The target was the regulatory protein RecX from Caldanaerobius.

Target sequence: MEDCLKEIFDLSLRYLMHRMRTKREMVDYLKKHLYDSEVIDQCISMLCAYNYIDDEEYCKHYIEYSKEKLKSMKQIYYELMQKGVDKHIITKYLIDYDENEIIFKLLNKKSLWERYRDEHKIINYLLRKGFQYENIKKVLKEAT

Starting minibinder sequence: MSYQKRLVIKMAKHYLKAIKSGNLPSGFSESRFFLLLAGVKKYFPNKSIKDIIKEFGLDDLDDQ

Modelled complex:
């Protein structure tokens, strides 16, 4: 009982030392270790109370990380949803995401232009990455 | 400082405070403090553990 809670909490801290986790990620991890749902709920409650798990902070940092990786809003939204972050939190922190700046940065990468000279190939590549067509066309017009 | 670095430092500080109070809450282990310090060291590879303890206030065990 208390020893089980100490064990699960210790496991949770080791999991968090590697990187930040969402509540869903932690629940899924602890379930893989076959802990009872009651003990998992107690552990999650403690982790949240100590602010060791905070989906809102996770979302903010994931968006900043994803910005550095030049991800589209669509890709970021999907990935955060898969991680169990509430959609209202995701929408809140994506509202200021400048997707056109990201497209601009991608279009200024020398490797992209070295690979493609065809505007249609570049558009198709960006569409596959989840960028909106209208934003792609707008940024391409400004670059020409 | 990244969120992850702040999180690991926060966990270490909470364990230190629990150890100093003598009342370890359920789920806390006194020996885990040193593992958390190793975790902090991972994020500050160019600092000694002694320097990390001083810089981030993890030496509260020496306080009254």
């Amino acid at each position: 009982m208390e020893d089980c809670l100490k064990e699960i909490f210790d496991l949770s801290l080791r999991y968090l030392m590697h990187r930040m986790r969402t509540k869903r990620e932690m629940v899924d991890y602890l379930k893989k270790h076959l802990y009872d749902s009651e003990v998992i709920d107690q552990c999650i409650s403690m982790l949240c109370a100590y602010n060791y798990i905070d989906d809102e902070e996770y979302c903010k940092h994931y968006i900043e990380y994803s910005k550095e990786k030049l991800k589209s809003m669509k890709q970021i939204y999907y990935e955060l949803m898969q991680k169990g972050v509430d959609k209202h939190i995701i929408t809140k922190y994506l509202i200021d995401y400048d997707e056109n700046e990201i497209i601009f940065k991608l279009l200024n990468k020398k490797s992209l232009w070295e690979r493609y000279r065809d505007e249609h190939k570049i558009i198709n590549y960006l569409l596959r990455k989840g960028f909106q067509y209208e934003n792609i066309k707008k940024v391409l017009k400004e670059a020409t | 400082m990244s969120y992850q670095k702040r999180l690991v430092i926060k966990m270490a500080k909470h364990y230190l405070k629990a150890i100093k109070s003598g009342n370890l809450p359920s789920g806390f282990s006194e020996s885990r403090f040193f593992l958390l310090l190793a975790g902090v060291k991972k994020y500050f590879p160019n600092k000694s553990i002694k320097d990390i303890i001083k810089e981030f206030g993890l030496d509260d065990l020496d306080d009254q």

All structures and changes in binding described here were predicted by computation, and none was observed in an experiment.

Round 1 introduced G27E in a binder loop and gave a large predicted gain. The starting design could not be placed reliably on the target. In the variant, Glu27 lay against target Leu5, Phe9 and Met46 and hydrogen-bonded to Tyr50. Unlike glycine, glutamate offers both a short nonpolar stem and a polar tip, which probably suited this mixed patch. The variant became the parent sequence, the design on which further mutations were made.

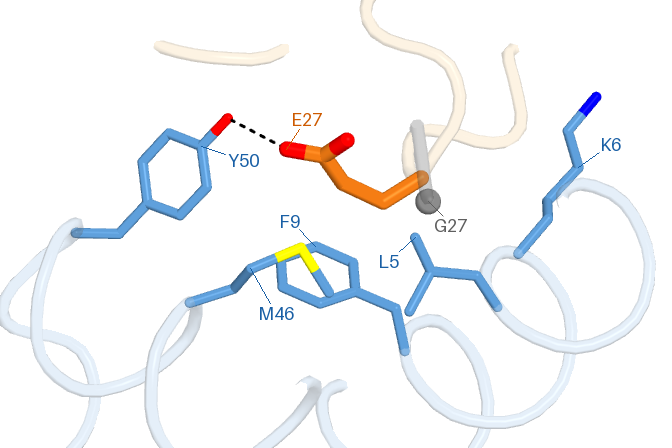
G27E beside target Leu5, Phe9, Met46 and Tyr50, with the old residue in gray, the new one in orange and the target's residues in blue. Each close-up shows one of several predicted models, with close polar atoms joined by dashes; some don't hold up in repeat predictions, and the text doesn't count them.

Round 2 tried Y3N/Y15R/F28M, and the result was a large predicted loss. Three aromatic residues went at once: in the binder's first helix, Tyr3 had rested on target Met20 and Glu57 and Tyr15 on target Leu13, while loop residue Phe28 had met target Phe9 and Tyr50. The variant had no dependable placement, and no single mutation could be blamed.

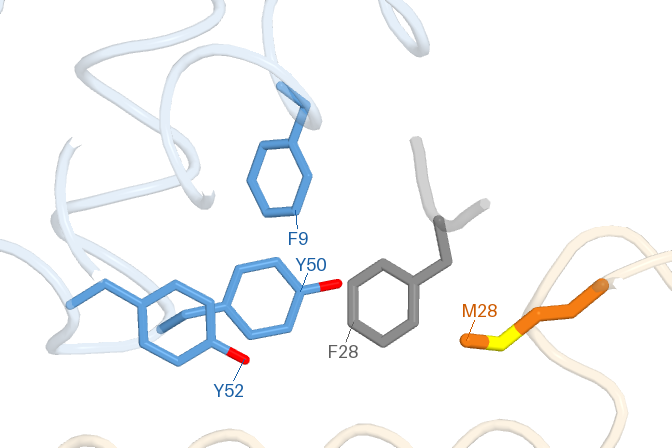
F28M laid onto the parent sequence's pose, with target Phe9, Tyr50 and Tyr52.

In round 3, F28Y alone caused a large predicted loss. Adding one hydroxyl to the ring that sat against target Phe9 and Tyr50 left the binder's position uncertain. The site may have had no room for the extra group, or no partner to satisfy it once buried.

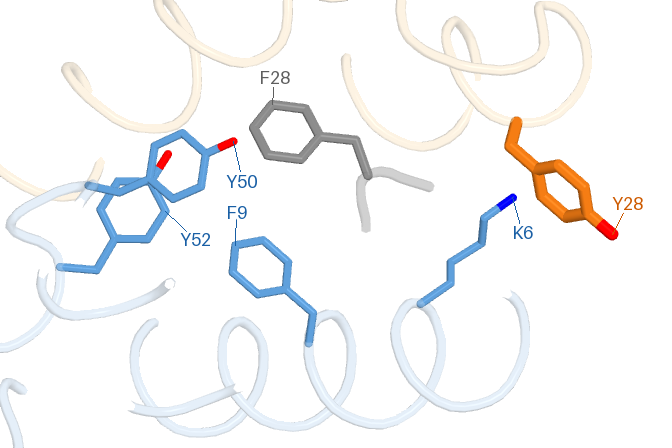
F28Y overlaid on the parent sequence's pose, near target Lys6, Phe9, Tyr50 and Tyr52.

Round 4 combined K5Q/S26E/R32M for a large predicted gain. In the binder's second helix, Arg32 had formed a salt bridge with target Asp10 but also lay near the positive Arg14. Methionine removed that repulsion and made a hydrophobic contact with target Leu13. In the loop, Glu26 added contact with target Leu5, though it sat near the like-charged Glu2, and binder position 5 had no lasting contact before or after. R32M offered a plausible explanation but was never tested alone. All three mutations were carried forward.

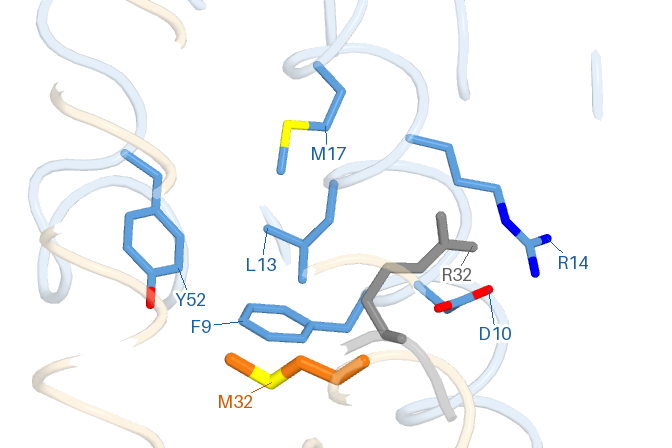
R32M among target residues including Asp10, Leu13 and Arg14.

A predicted loss followed Q4L in round 5. Gln4, in the binder's first helix, had touched target Met17 and hydrogen-bonded to the backbone of His18. Leucine kept the Met17 contact, but its side chain cannot form hydrogen bonds, which likely mattered beside exposed backbone. Binder Val8 and Met11 also lost touch with target Met17.

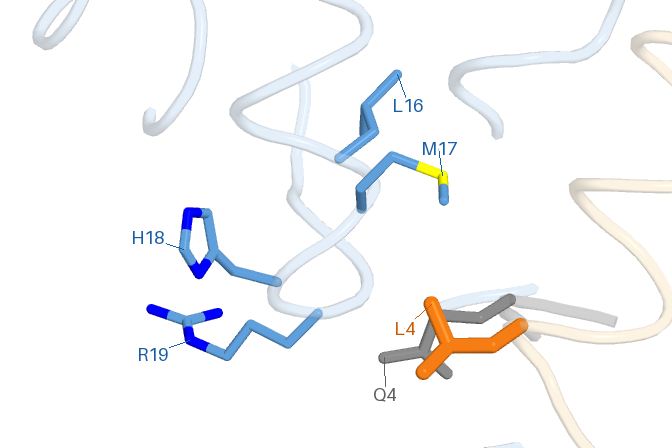
Q4L next to target Leu16, Met17, His18 and Arg19.

Round 6 placed L35D in the binder's second helix and produced a predicted gain. Leucine had leaned on target Leu13, Arg14 and Met17, and aspartate exchanged this packing for a salt bridge with Arg14. Pairing that charge was apparently worth more than the nonpolar contacts. The first helix adjusted too: binder Tyr3 left target Leu16, Arg19 and Tyr52 for Glu57 and His61, and binder Gln4 gained a hydrogen bond to the backbone of target Leu16. L35D joined the parent sequence.

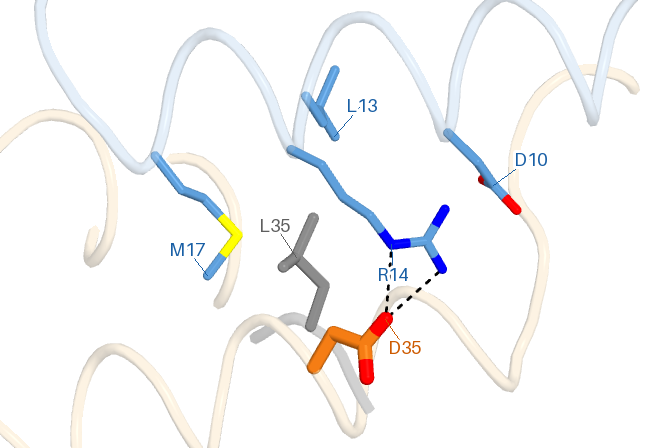
L35D with target Asp10, Leu13, Arg14 and Met17.

F28A, in round 7, brought a large predicted loss. Where the phenyl ring had met target Phe9 and Tyr50, alanine only grazed Lys6, and the binder shifted on the target. Together with F28Y, this suggested that the site needed a bulky side chain with a nonpolar tip.

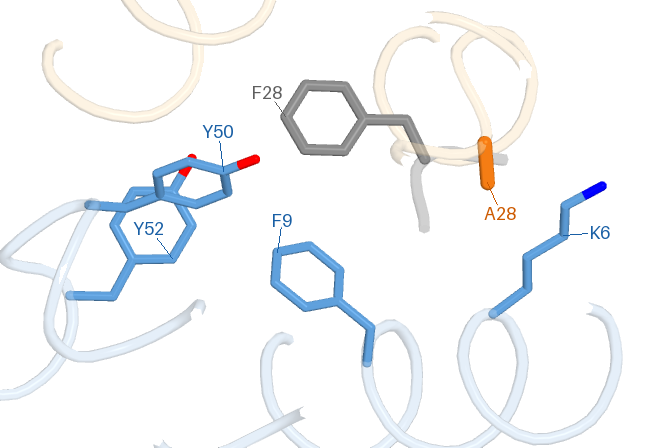
F28A near target Lys6, Phe9, Tyr50 and Tyr52.

Round 8 tested S31Y in the second helix, with essentially no predicted change. Serine had only brushed target Asp10, and tyrosine found no consistent partner, so the larger side chain seemed to add nothing at this edge of the interface. The parent sequence kept its serine.

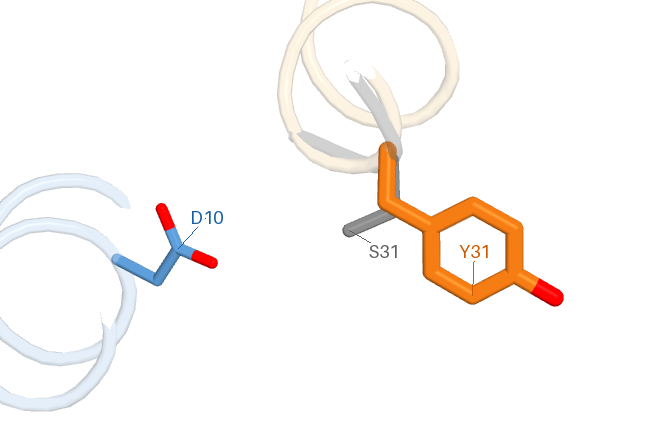
S31Y shown with target Asp10.

Round 9 made Y3D/Q4M/E26Q and led to a large predicted loss. The complex could no longer be modelled with confidence. Binder Tyr3 had covered target Met20, Glu57 and His61, where aspartate would bring less surface and a charge like that of Glu57. Methionine could not replace the hydrogen bonds from binder Gln4 to the backbone of target Leu16, Met17 and Met20. E26Q, which removed a like charge near target Glu2, seemed the least likely cause, although the effects were not separated.

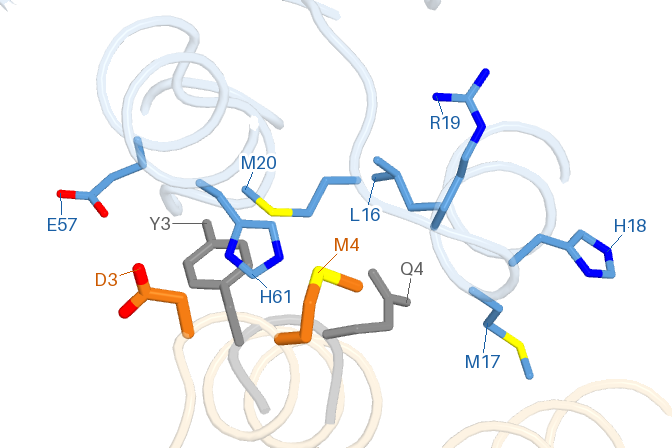
Q4M and Y3D beside target Leu16 through Met20, Glu57 and His61.

With Y15L/E26K/D35N, round 10 gave a large predicted loss. Binder Tyr15 had lain against target Phe9 and Leu13, whereas leucine scarcely reached Tyr52. Lys26 might have been expected to pair with target Glu2, but it made no stable contact. Neutral Asn35 gave up the salt bridge to target Arg14. Any of these could have contributed, as could the lost hydrogen bond between binder Ser29 and target Asp10.

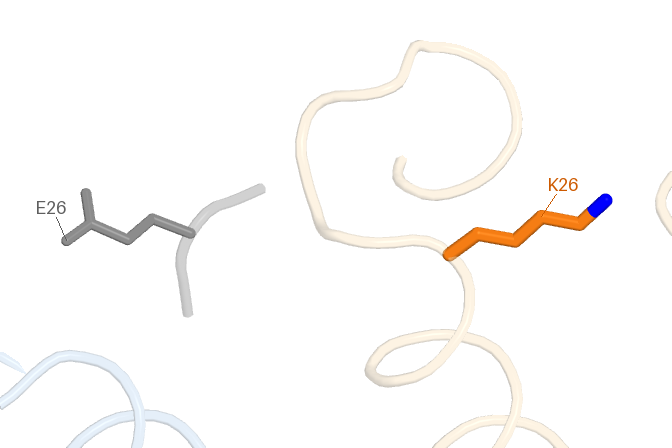
E26K with the earlier binder laid onto the new pose, and no target residue near enough to draw.

Round 11 introduced M11I/F28Q/L36D, at a large predicted loss. In the parent sequence, Met11 contacted target Leu13 and Tyr52, Phe28 met target Phe9 and Tyr50, and Leu36 touched target Met17. The variant reshaped the first of these hydrophobic residues and made the other two polar, and no reliable binding position emerged. Given the earlier results at position 28, F28Q alone may have been enough.

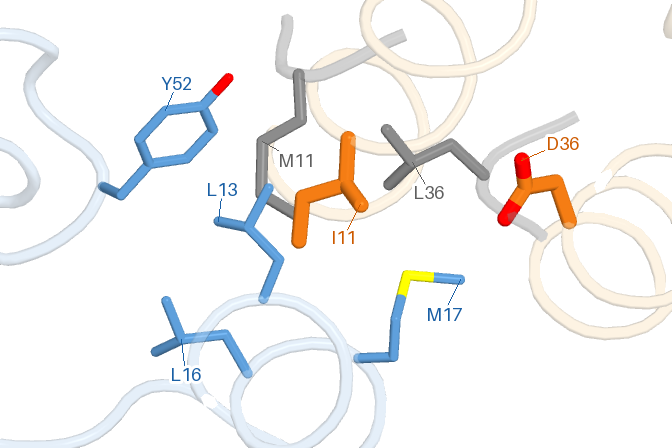
M11I and L36D with target Leu13, Leu16, Met17 and Tyr52.

In round 12, V8M/A38D/I53K left predicted binding about the same. Methionine at binder position 8 touched target Met17 as valine had. Positions 38 and 53, in the binder's second and third helices, stayed out of regular contact with the target, which probably explained why new charges were tolerated there. These mutations were not kept.

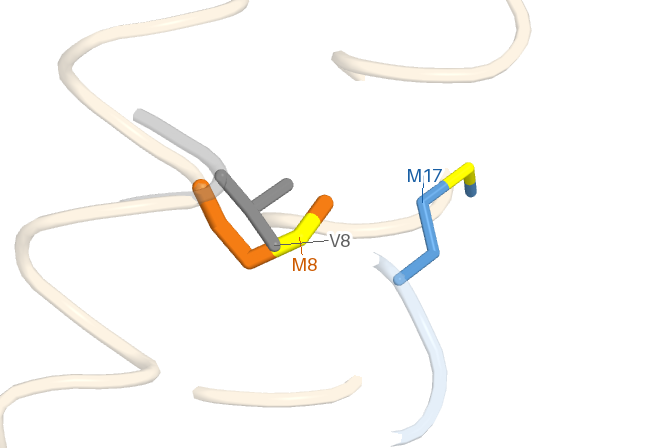
V8M beside target Met17.

Round 13 tried Y3F/Q4S/L36V and returned a large predicted loss. Each side chain became smaller. Binder Phe3 held on to target Met20 but not Glu57 or His61, Ser4 made none of glutamine's hydrogen bonds to the target backbone, and Val36 hardly reached target Met17. Mutations that look conservative can evidently fall short of their partners, though the share of each was unknown.

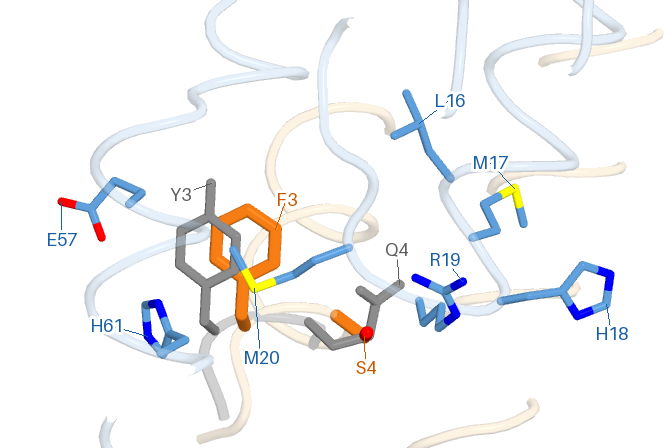
Q4S and Y3F near target Leu16 through Met20, Glu57 and His61.

The outcome of Q4D/L7I/E27M in round 14 was a large predicted loss. Binder Asp4 stayed against target Arg19 but lost the backbone hydrogen bonds, perhaps because a carboxylate cannot donate them as an amide does. Met27 kept the contacts with target Leu5, Phe9 and Met46 and added Lys6, but lost the hydrogen bond to Tyr50. Binder Ile7 retained target Tyr52 and added Leu16. The extra packing apparently did not make up for the missing polar interactions.

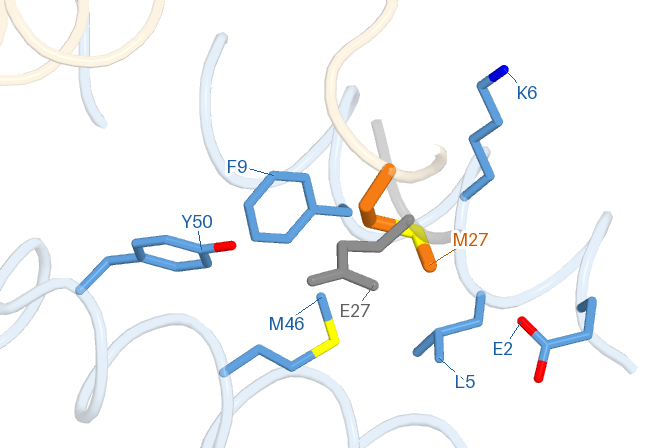
E27M among target residues including Leu5, Lys6, Phe9, Met46 and Tyr50.

Round 15 made S2T, which was neutral in the prediction. Neither serine nor threonine at this position near the binder's N-terminus engaged the target consistently, and the parent sequence stayed as it was.

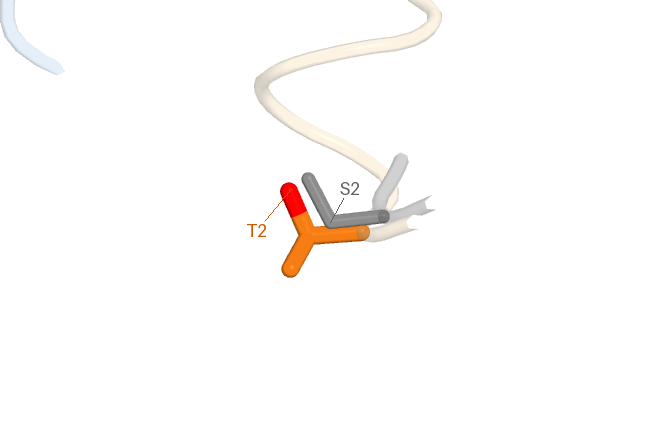
S2T, with no target residue close enough to be shown.

Y3L, in round 16, gave neither a clear predicted gain nor a loss. Leucine reached the same target residues as tyrosine, namely Met20, Glu57 and His61, and binder Leu7 picked up target Leu16. Position 3 therefore seemed to need enough bulk to span this patch, with no particular need for a ring or hydroxyl. Tyr3 was retained.

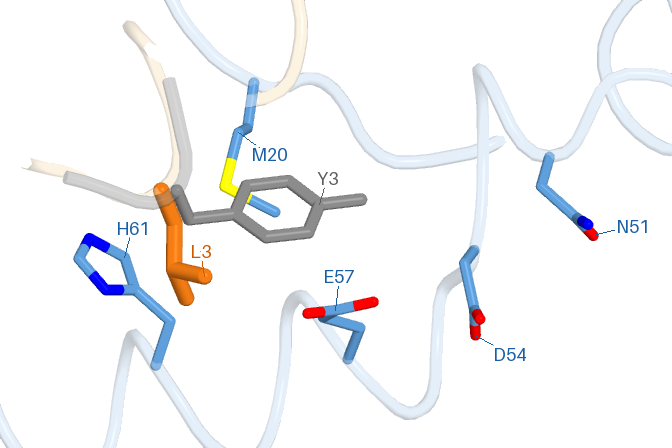
Y3L with target Met20, Asn51, Asp54, Glu57 and His61.

Round 17 tested E26N, and predicted binding was essentially unchanged. Asparagine stayed beside target Glu2 without the charge repulsion but no longer reached Leu5. The two effects may have cancelled, or both may have been small. Glu26 remained in the parent sequence.

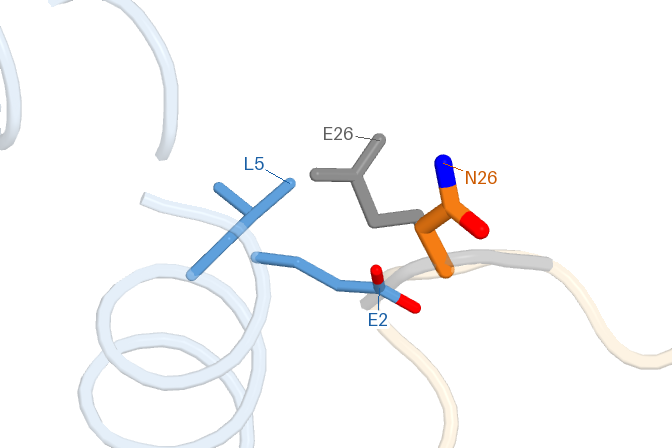
E26N beside target Glu2 and Leu5.

In round 18, E27R resulted in a predicted loss. Arginine still contacted target Phe9 and Met46 and hydrogen-bonded to Tyr50, but it lost Leu5. The hydrogen bond alone thus did not seem to account for glutamate's advantage, and its fit or its negative charge probably mattered as well.

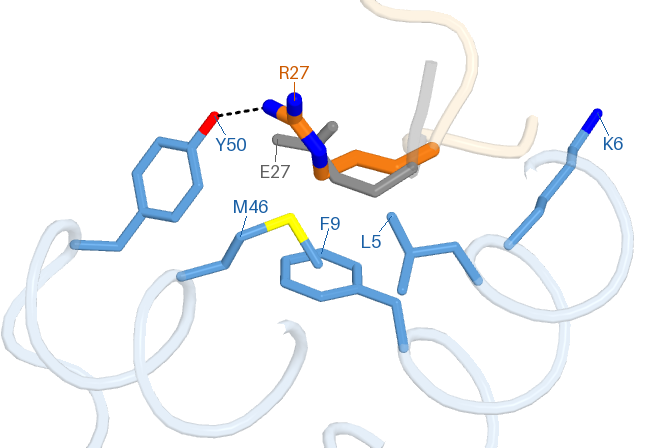
E27R near target Leu5, Lys6, Phe9, Met46 and Tyr50.

The best design overall was the parent sequence reached in round 6. It carried K5Q/S26E/G27E/R32M/L35D and showed a large predicted gain over the start, with a confidently modelled interface.

Final sequence: MSYQQRLVIKMAKHYLKAIKSGNLPEEFSESMFFDLLAGVKKYFPNKSIKDIIKEFGLDDLDDQ

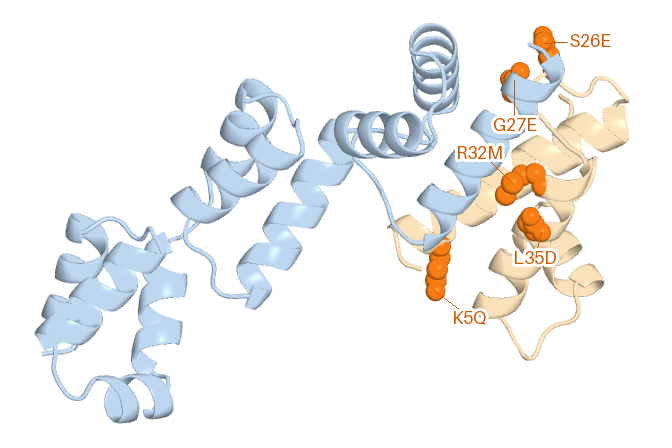
The whole final complex, with the target in pale blue, the binder in pale orange and the side chains that differ from the start as orange spheres.

Against this target, the predictions favored a binder loop seated on the patch formed by target Leu5, Phe9, Met46 and Tyr50. Glutamate at binder position 27 did better than glycine or arginine, and phenylalanine at 28 did far better than tyrosine or alanine. They also favored two polar anchors: glutamine at binder position 4, hydrogen-bonding to the target backbone between Leu16 and Met20, and aspartate at 35, paired with target Arg14.

Around these, the favored design used binder Leu7, Val8, Met11, Tyr15, Met32 and Leu36 to cover target Phe9, Leu13, Met17 and Tyr52, although these positions were only ever changed in combinations. Binder position 3 accepted either tyrosine or leucine against target Met20, Glu57 and His61, position 26 accepted glutamate or asparagine, and positions 2, 8, 31, 38 and 53 tolerated the mutations tried. The predictions argued most clearly against replacing binder Phe28, reversing the charge at 27 or removing the amide at 4, and more tentatively against a positive charge beside target Arg14 or smaller or charged side chains at binder positions 15 and 36.